Scientist: The target is a methyltransferase FkbM domain-containing protein from Alphaproteobacteria, possibly just one domain of it: MIKSFKEKYIKNLFFYHIYRYFKYKFRFFKSYGATGEDVLINKIFRKNNGFYVDVGALHPINGSLTYNLYKRGWVGINFDIIDENIRLLKLFRKYDQSINIAISSSSGKVNSYIFHPGSGLNTLEKKWADKWALNLKKNYLTKKVKKTTLTNILNKLKVNNHFDLLNIDVEGHEYEVLNGLDLKKFRPRIITVEIHVGKTEAIFKTSVFKYLKKNNYELISHYFHTSFFKAEEFIITEI

The starting binder is a nanobody: DVQLQASGGGSVQAGGSLRLSCVASQNVFDTPLVGWYRQVPGSQRERVALILGDQIVYAGSVEGRFTISRDNAKNSIYLQMNNLKPEDSAVYYCRALANRDYWGQGTQVTVSS

Predicted complex (target, then binder):
């Protein structure tokens, strides 16, 4: 009895450690974001069936900050200036609404600078396009596209004023996107926006930071190029 | 305060039909997200049929069998469910994402073999 108990205890402890080894060896977080930013988004938002707005959506899966949410029953609206990207989003993100339009600070038409349909370098900013064309020895095409403000299109679509996530990744046009959004009316709980700075503390000097701070958004994280802003009234109940 | 009242559930044999109704106390169905979800105990609530702006989208498992409709004059949405299968058994919830996120209380659908 004592010898049998001791042997059983040792075997159970051994198999427990083997189980833990394989459990933890295969424990990982799925990420579809370029640098794993979507893992943090999943930690902030534990609920299923939320709503997002994604400006500069690009691809339905690769580099997407919203695909993990989409798989959890979230739906949303995707904006991109490239028609091929929108067709791909409609095909693989059928629960989302995907719209081919530029988002900016005013309505009208604007030049776009297009390297190729799937490129992350496509932009409304000529200075960005010229910089990358020179650095990468590539050409771009200039195409006029329709633009609107987020305020105008979110009103037209009757989007909830307090939707969960606004993601902005538009290759240098981020401030203009934000400046076209009435943040007194539309209060997304979290705004993710690309801010390119050489040193992290330089974020506080950017026009994007100053504008969001003025509208009662708090910077809660900056990860690589992605800044996470929270509406001051939103309470994160889990991280 | 807006309330969504779901009804029309029940028991039916496989191959049968049911029509779910969801009536709102105010006009909340003219919004970018309205629709029906379902939940089997122990699972996440899953999308079944949604009206997303001017689009209608169905889960692949129900496409061709289920039809969502909206009647804004009656503050109602409907789900016509044809050729029901045992795997369609669940609690069905209506939803409207308007100024707030509104959910109905659910209506049970049970499909027997």
């Amino acid at each position: 009895m004592i010898k049998s108990f001791k042997e059983k205890y040792i075997k159970n402890l051994f198999f427990y450690h083997i189980y833990r080894y394989f459990k933890y060896k295969f424990r990982f977080f799925k990420s579809y974001g370029a640098t794993g930013e979507d893992v943090l988004i999943n930690k902030i938002f534990r609920k299923n069936n939320g709503f997002y707005v994604d400006v500069g959506a690009l691809h339905p899966i690769n580099g997407s900050l919203t695909y993990n949410l989409y798989k959890r029953g979230w739906v949303g609206i995707n904006f991109d200036i490239i028609d091929e990207n929108i067709r791909l989003l409609k095909l693989f993100r059928k629960y989302d609404q995907s719209i081919n339009i530029a988002i900016s600070s005013s309505s009208g038409k604007v030049n776009s600078y297009i390297f190729h349909p799937g490129s992350g370098l496509n932009t409304l900013e000529k200075k960005w396009a010229d910089k990358w064309a020179l650095n990468l020895k590539k050409n771009y095409l200039t195409k006029k596209v329709k633009k609107t403000t987020l305020t105008n299109i979110l009103n037209k679509l009757k989007v909830n004023n307090h939707f969960d996530l606004l993601n902005i990744d538009v290759e240098g046009h981020e401030y203009e996107v934000l400046n076209g959004l009435d943040l007194k009316k539309f209060r997304p709980r979290i705004i993710t926006v690309e801010i390119h700075v050489g040193k992290t503390e330089a974020i506080f000097k950017t026009s994007v930071f100053k504008y969001l701070k003025k509208n009662n958004y708090e910077l809660i994280s900056h990860y690589f190029h992605t800044s996470f802003f929270k509406a001051e009234e939103f309470i994160i109940t889990e991280i | 305060d807006v309330q969504l009242q779901a009804s029309g559930g029940g028991s039916v044999q496989a191959g049968g039909s049911l029509r779910l109704s969801c009536v709102a106390s105010q006009n909340v169905f003219d919004t970018p997200l309205v629709g029906w979800y379902r939940q089997v105990p122990g699972s996440q609530r899953e999308r079944v049929a949604l009206i997303l702006g001017d689009q209608i989208v169905y889960a692949g498992s129900v496409e061709g069998r289920f039809t969502i409709s909206r009647d804004n004059a009656k503050n109602s949405i409907y789900l016509q469910m044809n050729n029901l299968k045992p795997e369609d058994s669940a609690v069905y919830y209506c939803r409207a994402l308007a100024n707030r996120d509104y959910w109905g209380q659910g209506t049970q659908v049970t499909v027997s073999s």

Where does it sit?

Colleague: Against target strand residues Phe51, Val75, Ile77 and Gln97 and nearby loops, which carry Asn49, Lys94 to Asp96, and Lys158 to Asn160. All three CDRs take part, as does the framework. Numbering is sequential along each chain, with no antibody scheme. The structures, and every verdict on whether a change helps binding, are computed rather than measured.

Scientist: What happens with D54N, in CDR2?

Colleague: It is predicted to be neutral. Binder Asp54 only grazes target Gln97, and the uncharged Asn finds no lasting partner. Binder Pro32 also loses contact with target Val159, at no evident cost. The charge at 54 seems to matter little here, and the parent sequence, meaning the best so far, stays unchanged.

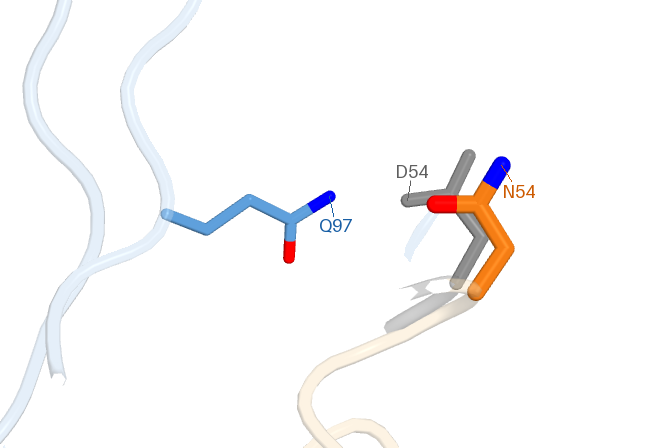
D54N beside target Gln97, with the old side chain in gray, the new one in orange and target residues in blue. Here and below, any dashes link polar atoms that lie close in one sampled model; the text counts only contacts that most of the models share.

Scientist: And L52H, in the same loop?

Colleague: Predicted binding is stronger. Binder Leu52 rests against target Tyr95 and Asp96. His lies against Val75, Gly76, Asp96 and Gln97, and hydrogen-bonds to the backbone of Tyr95. A ring with polar nitrogens may suit this partly polar patch, enough to outweigh binder Pro32 slipping off target Val159. His52 joins the parent sequence.

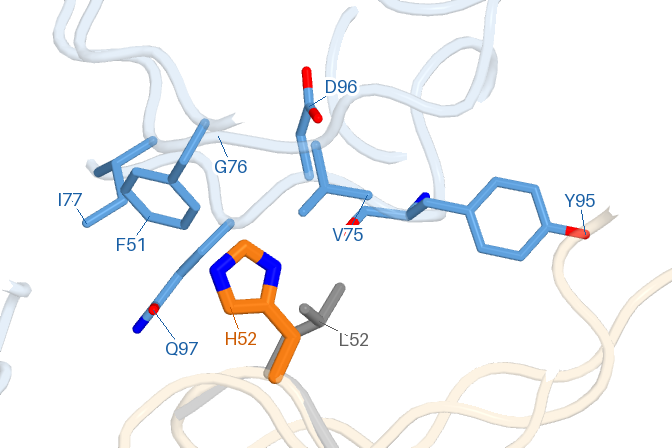
L52H with target Val75, Gly76, Tyr95, Asp96 and Gln97.

Scientist: How does D30L fare in CDR1?

Colleague: It is inferior by the score. Binder Asp30 forms a salt bridge with target Lys158, whereas Leu hardly reaches that lysine and cannot pair with its charge. Losing the bridge is the likely cost, despite a backbone hydrogen bond gained between binder Ala59 and target Tyr95. Asp30 stays.

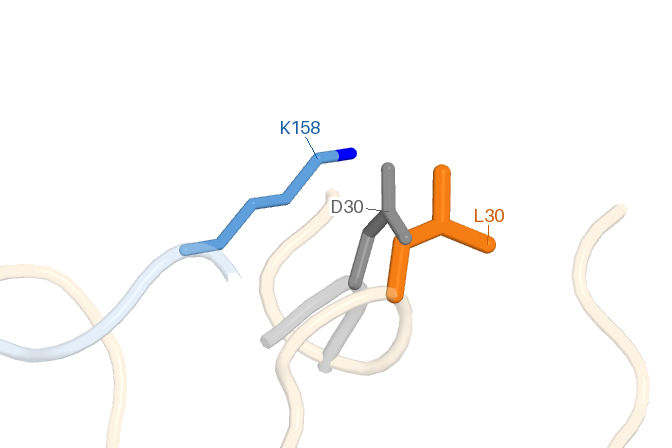
D30L next to target Lys158.

Scientist: What about N99D, in CDR3?

Colleague: Predicted binding is about the same. Either residue hydrogen-bonds to target Asn160 through its own backbone, which probably explains why the side chain matters little. Binder Leu33 gains contact with target Phe51 without a clear benefit, and the change is not kept.

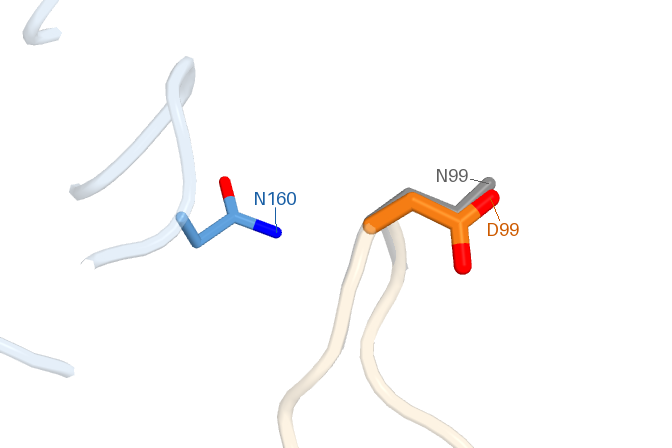
N99D next to target Asn160.

Scientist: What does P32F do in CDR1?

Colleague: That change is predicted to be beneficial. Binder Pro32 touches only target Lys158 in the parent sequence. Phe settles among Phe51, Ile77, Gln97, Leu157 and Val159, a largely hydrophobic cluster that should welcome an aromatic ring. It also makes a backbone-to-backbone hydrogen bond with Lys158, and unlike proline it has an amide hydrogen to offer.

Nearby, binder Thr31 gains a hydrogen bond to the Lys158 backbone and Leu33 meets target Phe51, while binder His52 draws away from target Val75, Gly76 and Asp96. Phe32 is carried forward alongside His52.

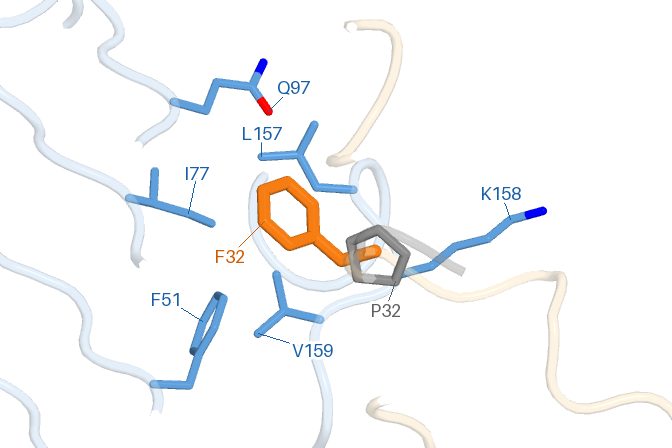
P32F among target Phe51, Ile77, Gln97, Leu157, Lys158 and Val159.

Scientist: Suppose the step is H52F, back in CDR2?

Colleague: Predicted binding is weaker. Binder His52 now hydrogen-bonds to the target Tyr95 backbone and touches Gln97. Phe spreads across Phe51, Val75, Gly76, Tyr95, Asp96 and Gln97 but cannot make that bond. Meanwhile, binder Asp30 loses its packing against target Lys158, and Leu33 loses target Phe51. The larger ring may be unsettling CDR1, so wider contact at one position need not help the whole interface. His52 stays.

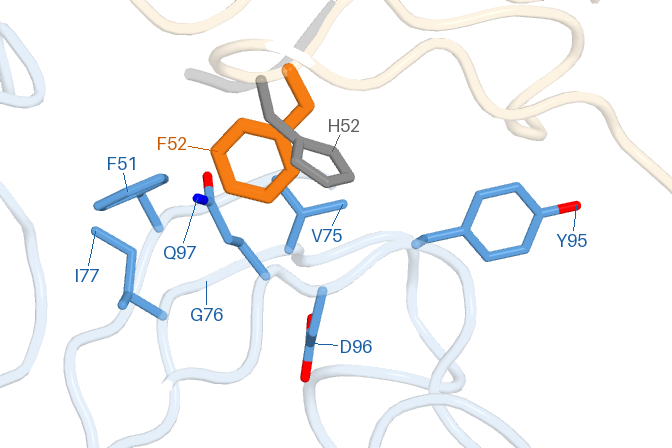
H52F with target Phe51, Val75, Gly76, Tyr95, Asp96 and Gln97.

Scientist: And its neighbor, with G53D?

Colleague: It is predicted to be strongly deleterious. Binder Gly53 just brushes target Gln97, while Asp hydrogen-bonds to it and presses against both it and Leu157. But binder Phe32 loses its backbone bond to target Lys158, Asp30 its packing on that lysine, and Leu33 its contact with target Phe51. Since Gln97 and Leu157 also flank the Phe32 ring, I infer that a charged side chain here crowds CDR1. Glycine's backbone freedom may matter too, and Gly53 remains.

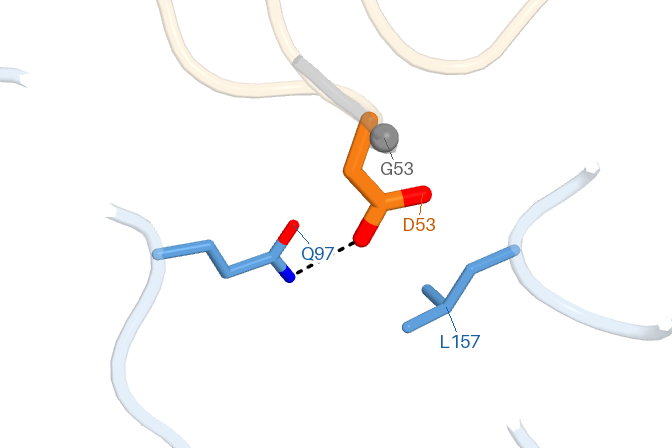
G53D near target Gln97 and Leu157.

Scientist: What comes of R95Q, in CDR3?

Colleague: It is far inferior by the score. Binder Arg95 lies along target Asn49 and hydrogen-bonds to its backbone, while the shorter Gln holds no steady contact. Binder Asp30 and Gln44 also stop packing against target Lys158 and Arg72, respectively, although binder His52 regains target Asp96. Arginine's reach and its hydrogen-bond donors look important, so it stays.

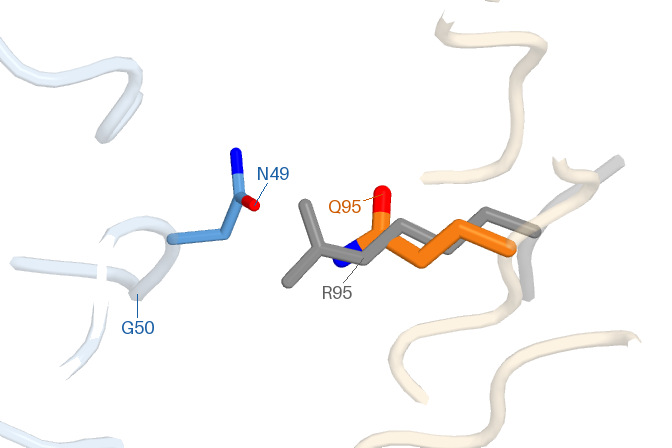
R95Q near target Asn49 and Gly50.

Scientist: And R95S at that position?

Colleague: Predicted binding is much weaker. Ser also fails to replace the arginine's hold on target Asn49. Binder His52 again picks up target Asp96, and this time binder Thr31 loses its bond to the target Lys158 backbone. Both replacements give up Asn49, which suggests that this contact is an anchor and that polarity alone cannot supply it. The parent sequence keeps Arg95.

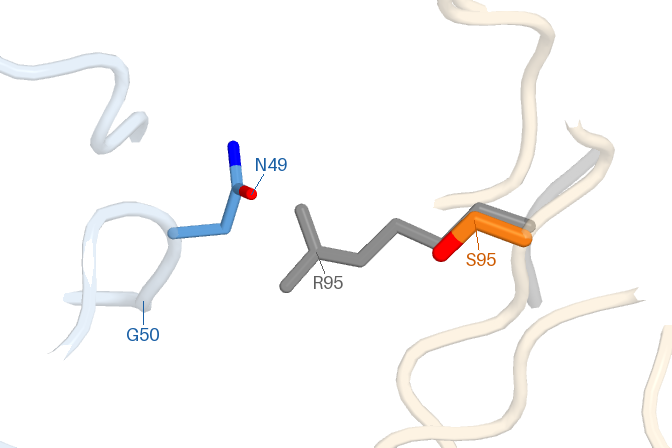
R95S near target Asn49 and Gly50.

Scientist: How does H52I compare, in CDR2?

Colleague: It is superior by the score. Binder His52 gives up its bond to the target Tyr95 backbone and its contact with Gln97, and Ile simply nestles against Tyr95. Binder Asp54 gains a hydrogen bond to target Gln97, while binder Leu33 and Leu50 lose target Phe51 and Tyr95, respectively.

The contacts do not fully explain the gain. Perhaps a compact, branched side chain lets CDR2 settle better beside Phe32. The histidine's hydrogen bond is evidently dispensable, so its loss alone is unlikely to explain the Phe52 result. Ile52 enters the parent sequence.

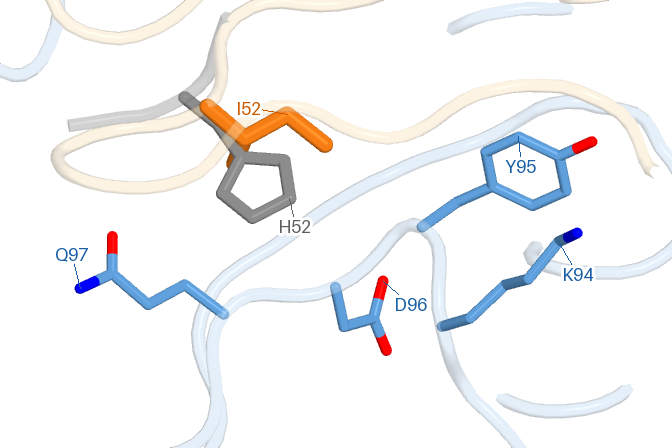
H52I with target Lys94, Tyr95, Asp96 and Gln97.

Scientist: What about Y58S, further along CDR2?

Colleague: The prediction is essentially unchanged. Binder residue 58 hydrogen-bonds to target Lys94 through its backbone, which Ser does as well as Tyr, so the ring seems to add little at the interface. Binder Ala59 gains a backbone bond to target Tyr95 without a clear advantage. Tyr58 stays.

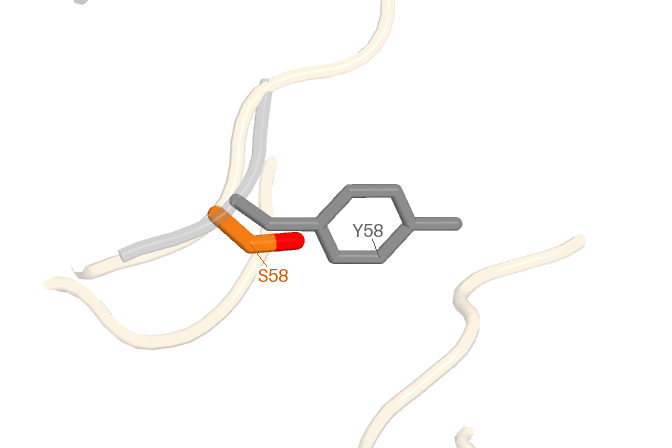
Y58S, with no target residue close enough to be drawn.

Scientist: What does F32L give in CDR1?

Colleague: It is predicted to be deleterious. Leu keeps the phenylalanine's contacts with target Phe51, Ile77 and Leu157, but loses Gln97, Val159 and the backbone bond to Lys158. Binder Asp30 no longer packs against that lysine, and Asp54 loses its bond to target Gln97. Leu is hydrophobic but apparently too small to fill the site, so Phe32 is retained.

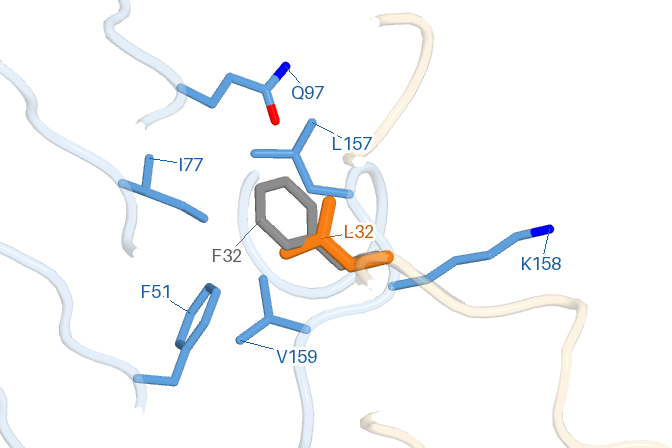
F32L among target Phe51, Ile77, Gln97, Leu157, Lys158 and Val159.

Scientist: And F32P, which restores the starting residue?

Colleague: Predicted binding falls sharply. Pro touches only target Lys158, leaving the hydrophobic cluster and losing the backbone bond. The hydrogen bonds from binder Thr31 to target Lys158 and from binder Asp54 to target Gln97 go too. Phe, Leu and Pro thus rank in the order of how well they cover the cluster, and Phe32 stays.

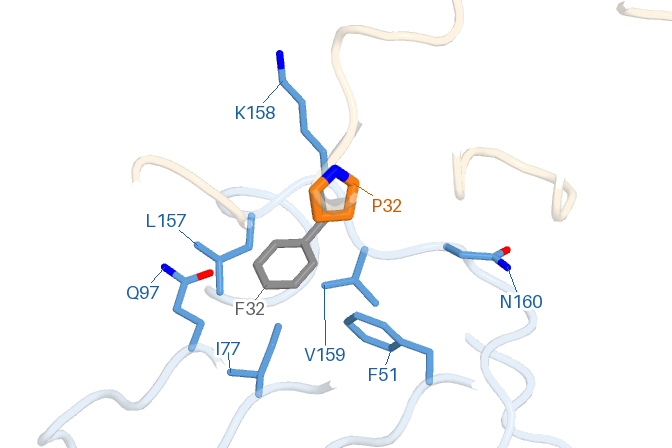
F32P with target Phe51, Ile77, Gln97, Leu157, Lys158, Val159 and Asn160.

Scientist: How about R100K, in CDR3?

Colleague: It is predicted to be neutral. Arg and Lys are both positive, and each only skims target Asn160, so there is probably little to gain or lose. The parent sequence keeps Arg100.

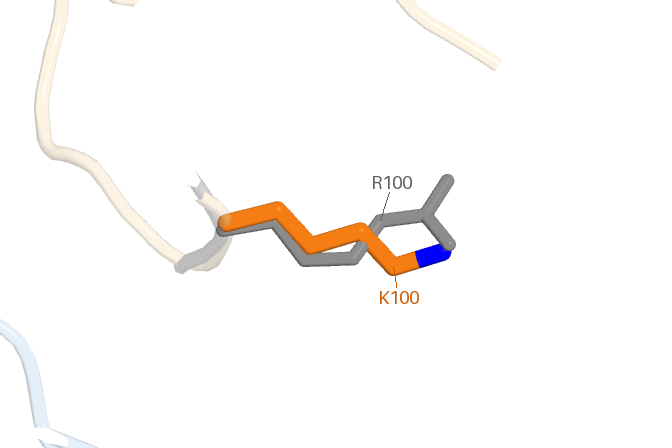
R100K, with no target residue near enough to be drawn.

Scientist: Which design comes out best overall?

Colleague: The one carrying P32F and L52I, the latter reached by way of His. It is far superior to the start by the score, and its modelled interface is confident. Its sequence is: DVQLQASGGGSVQAGGSLRLSCVASQNVFDTFLVGWYRQVPGSQRERVALIIGDQIVYAGSVEGRFTISRDNAKNSIYLQMNNLKPEDSAVYYCRALANRDYWGQGTQVTVSS

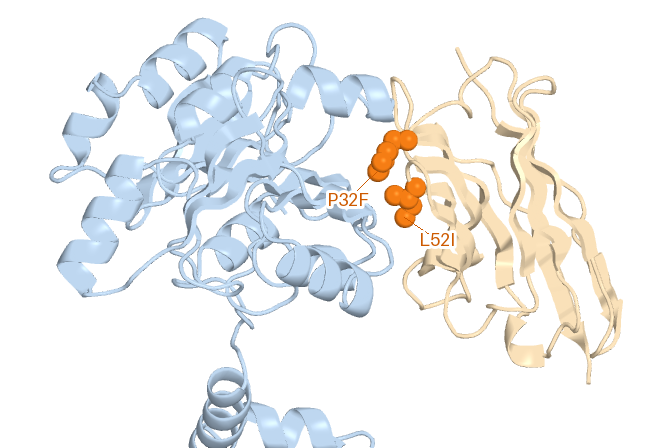
The whole final complex, with the target in pale blue, the binder in pale orange and the side chains that differ from the start as orange spheres.

Scientist: So what does this target want from a binder?

Colleague: The predictions favor an aromatic Phe at binder position 32, filling the cluster around target Phe51, Ile77, Leu157 and Val159. They favor Asp30 opposite target Lys158, the long Arg95 reaching the target Asn49 backbone, a compact Ile52 against target Tyr95, and Gly at 53. Binder Arg47, Val57 and Leu97 also line the interface, but their importance is untested. Binder positions 54, 58, 99 and 100 tolerate the changes tried, though 54 is varied only before it bonds to target Gln97.

The predictions argue against Leu or Pro at 32, losing the charge at 30, shortening 95, and putting Phe at 52 or Asp at 53, where new local contacts come with a looser CDR1 hold on the target.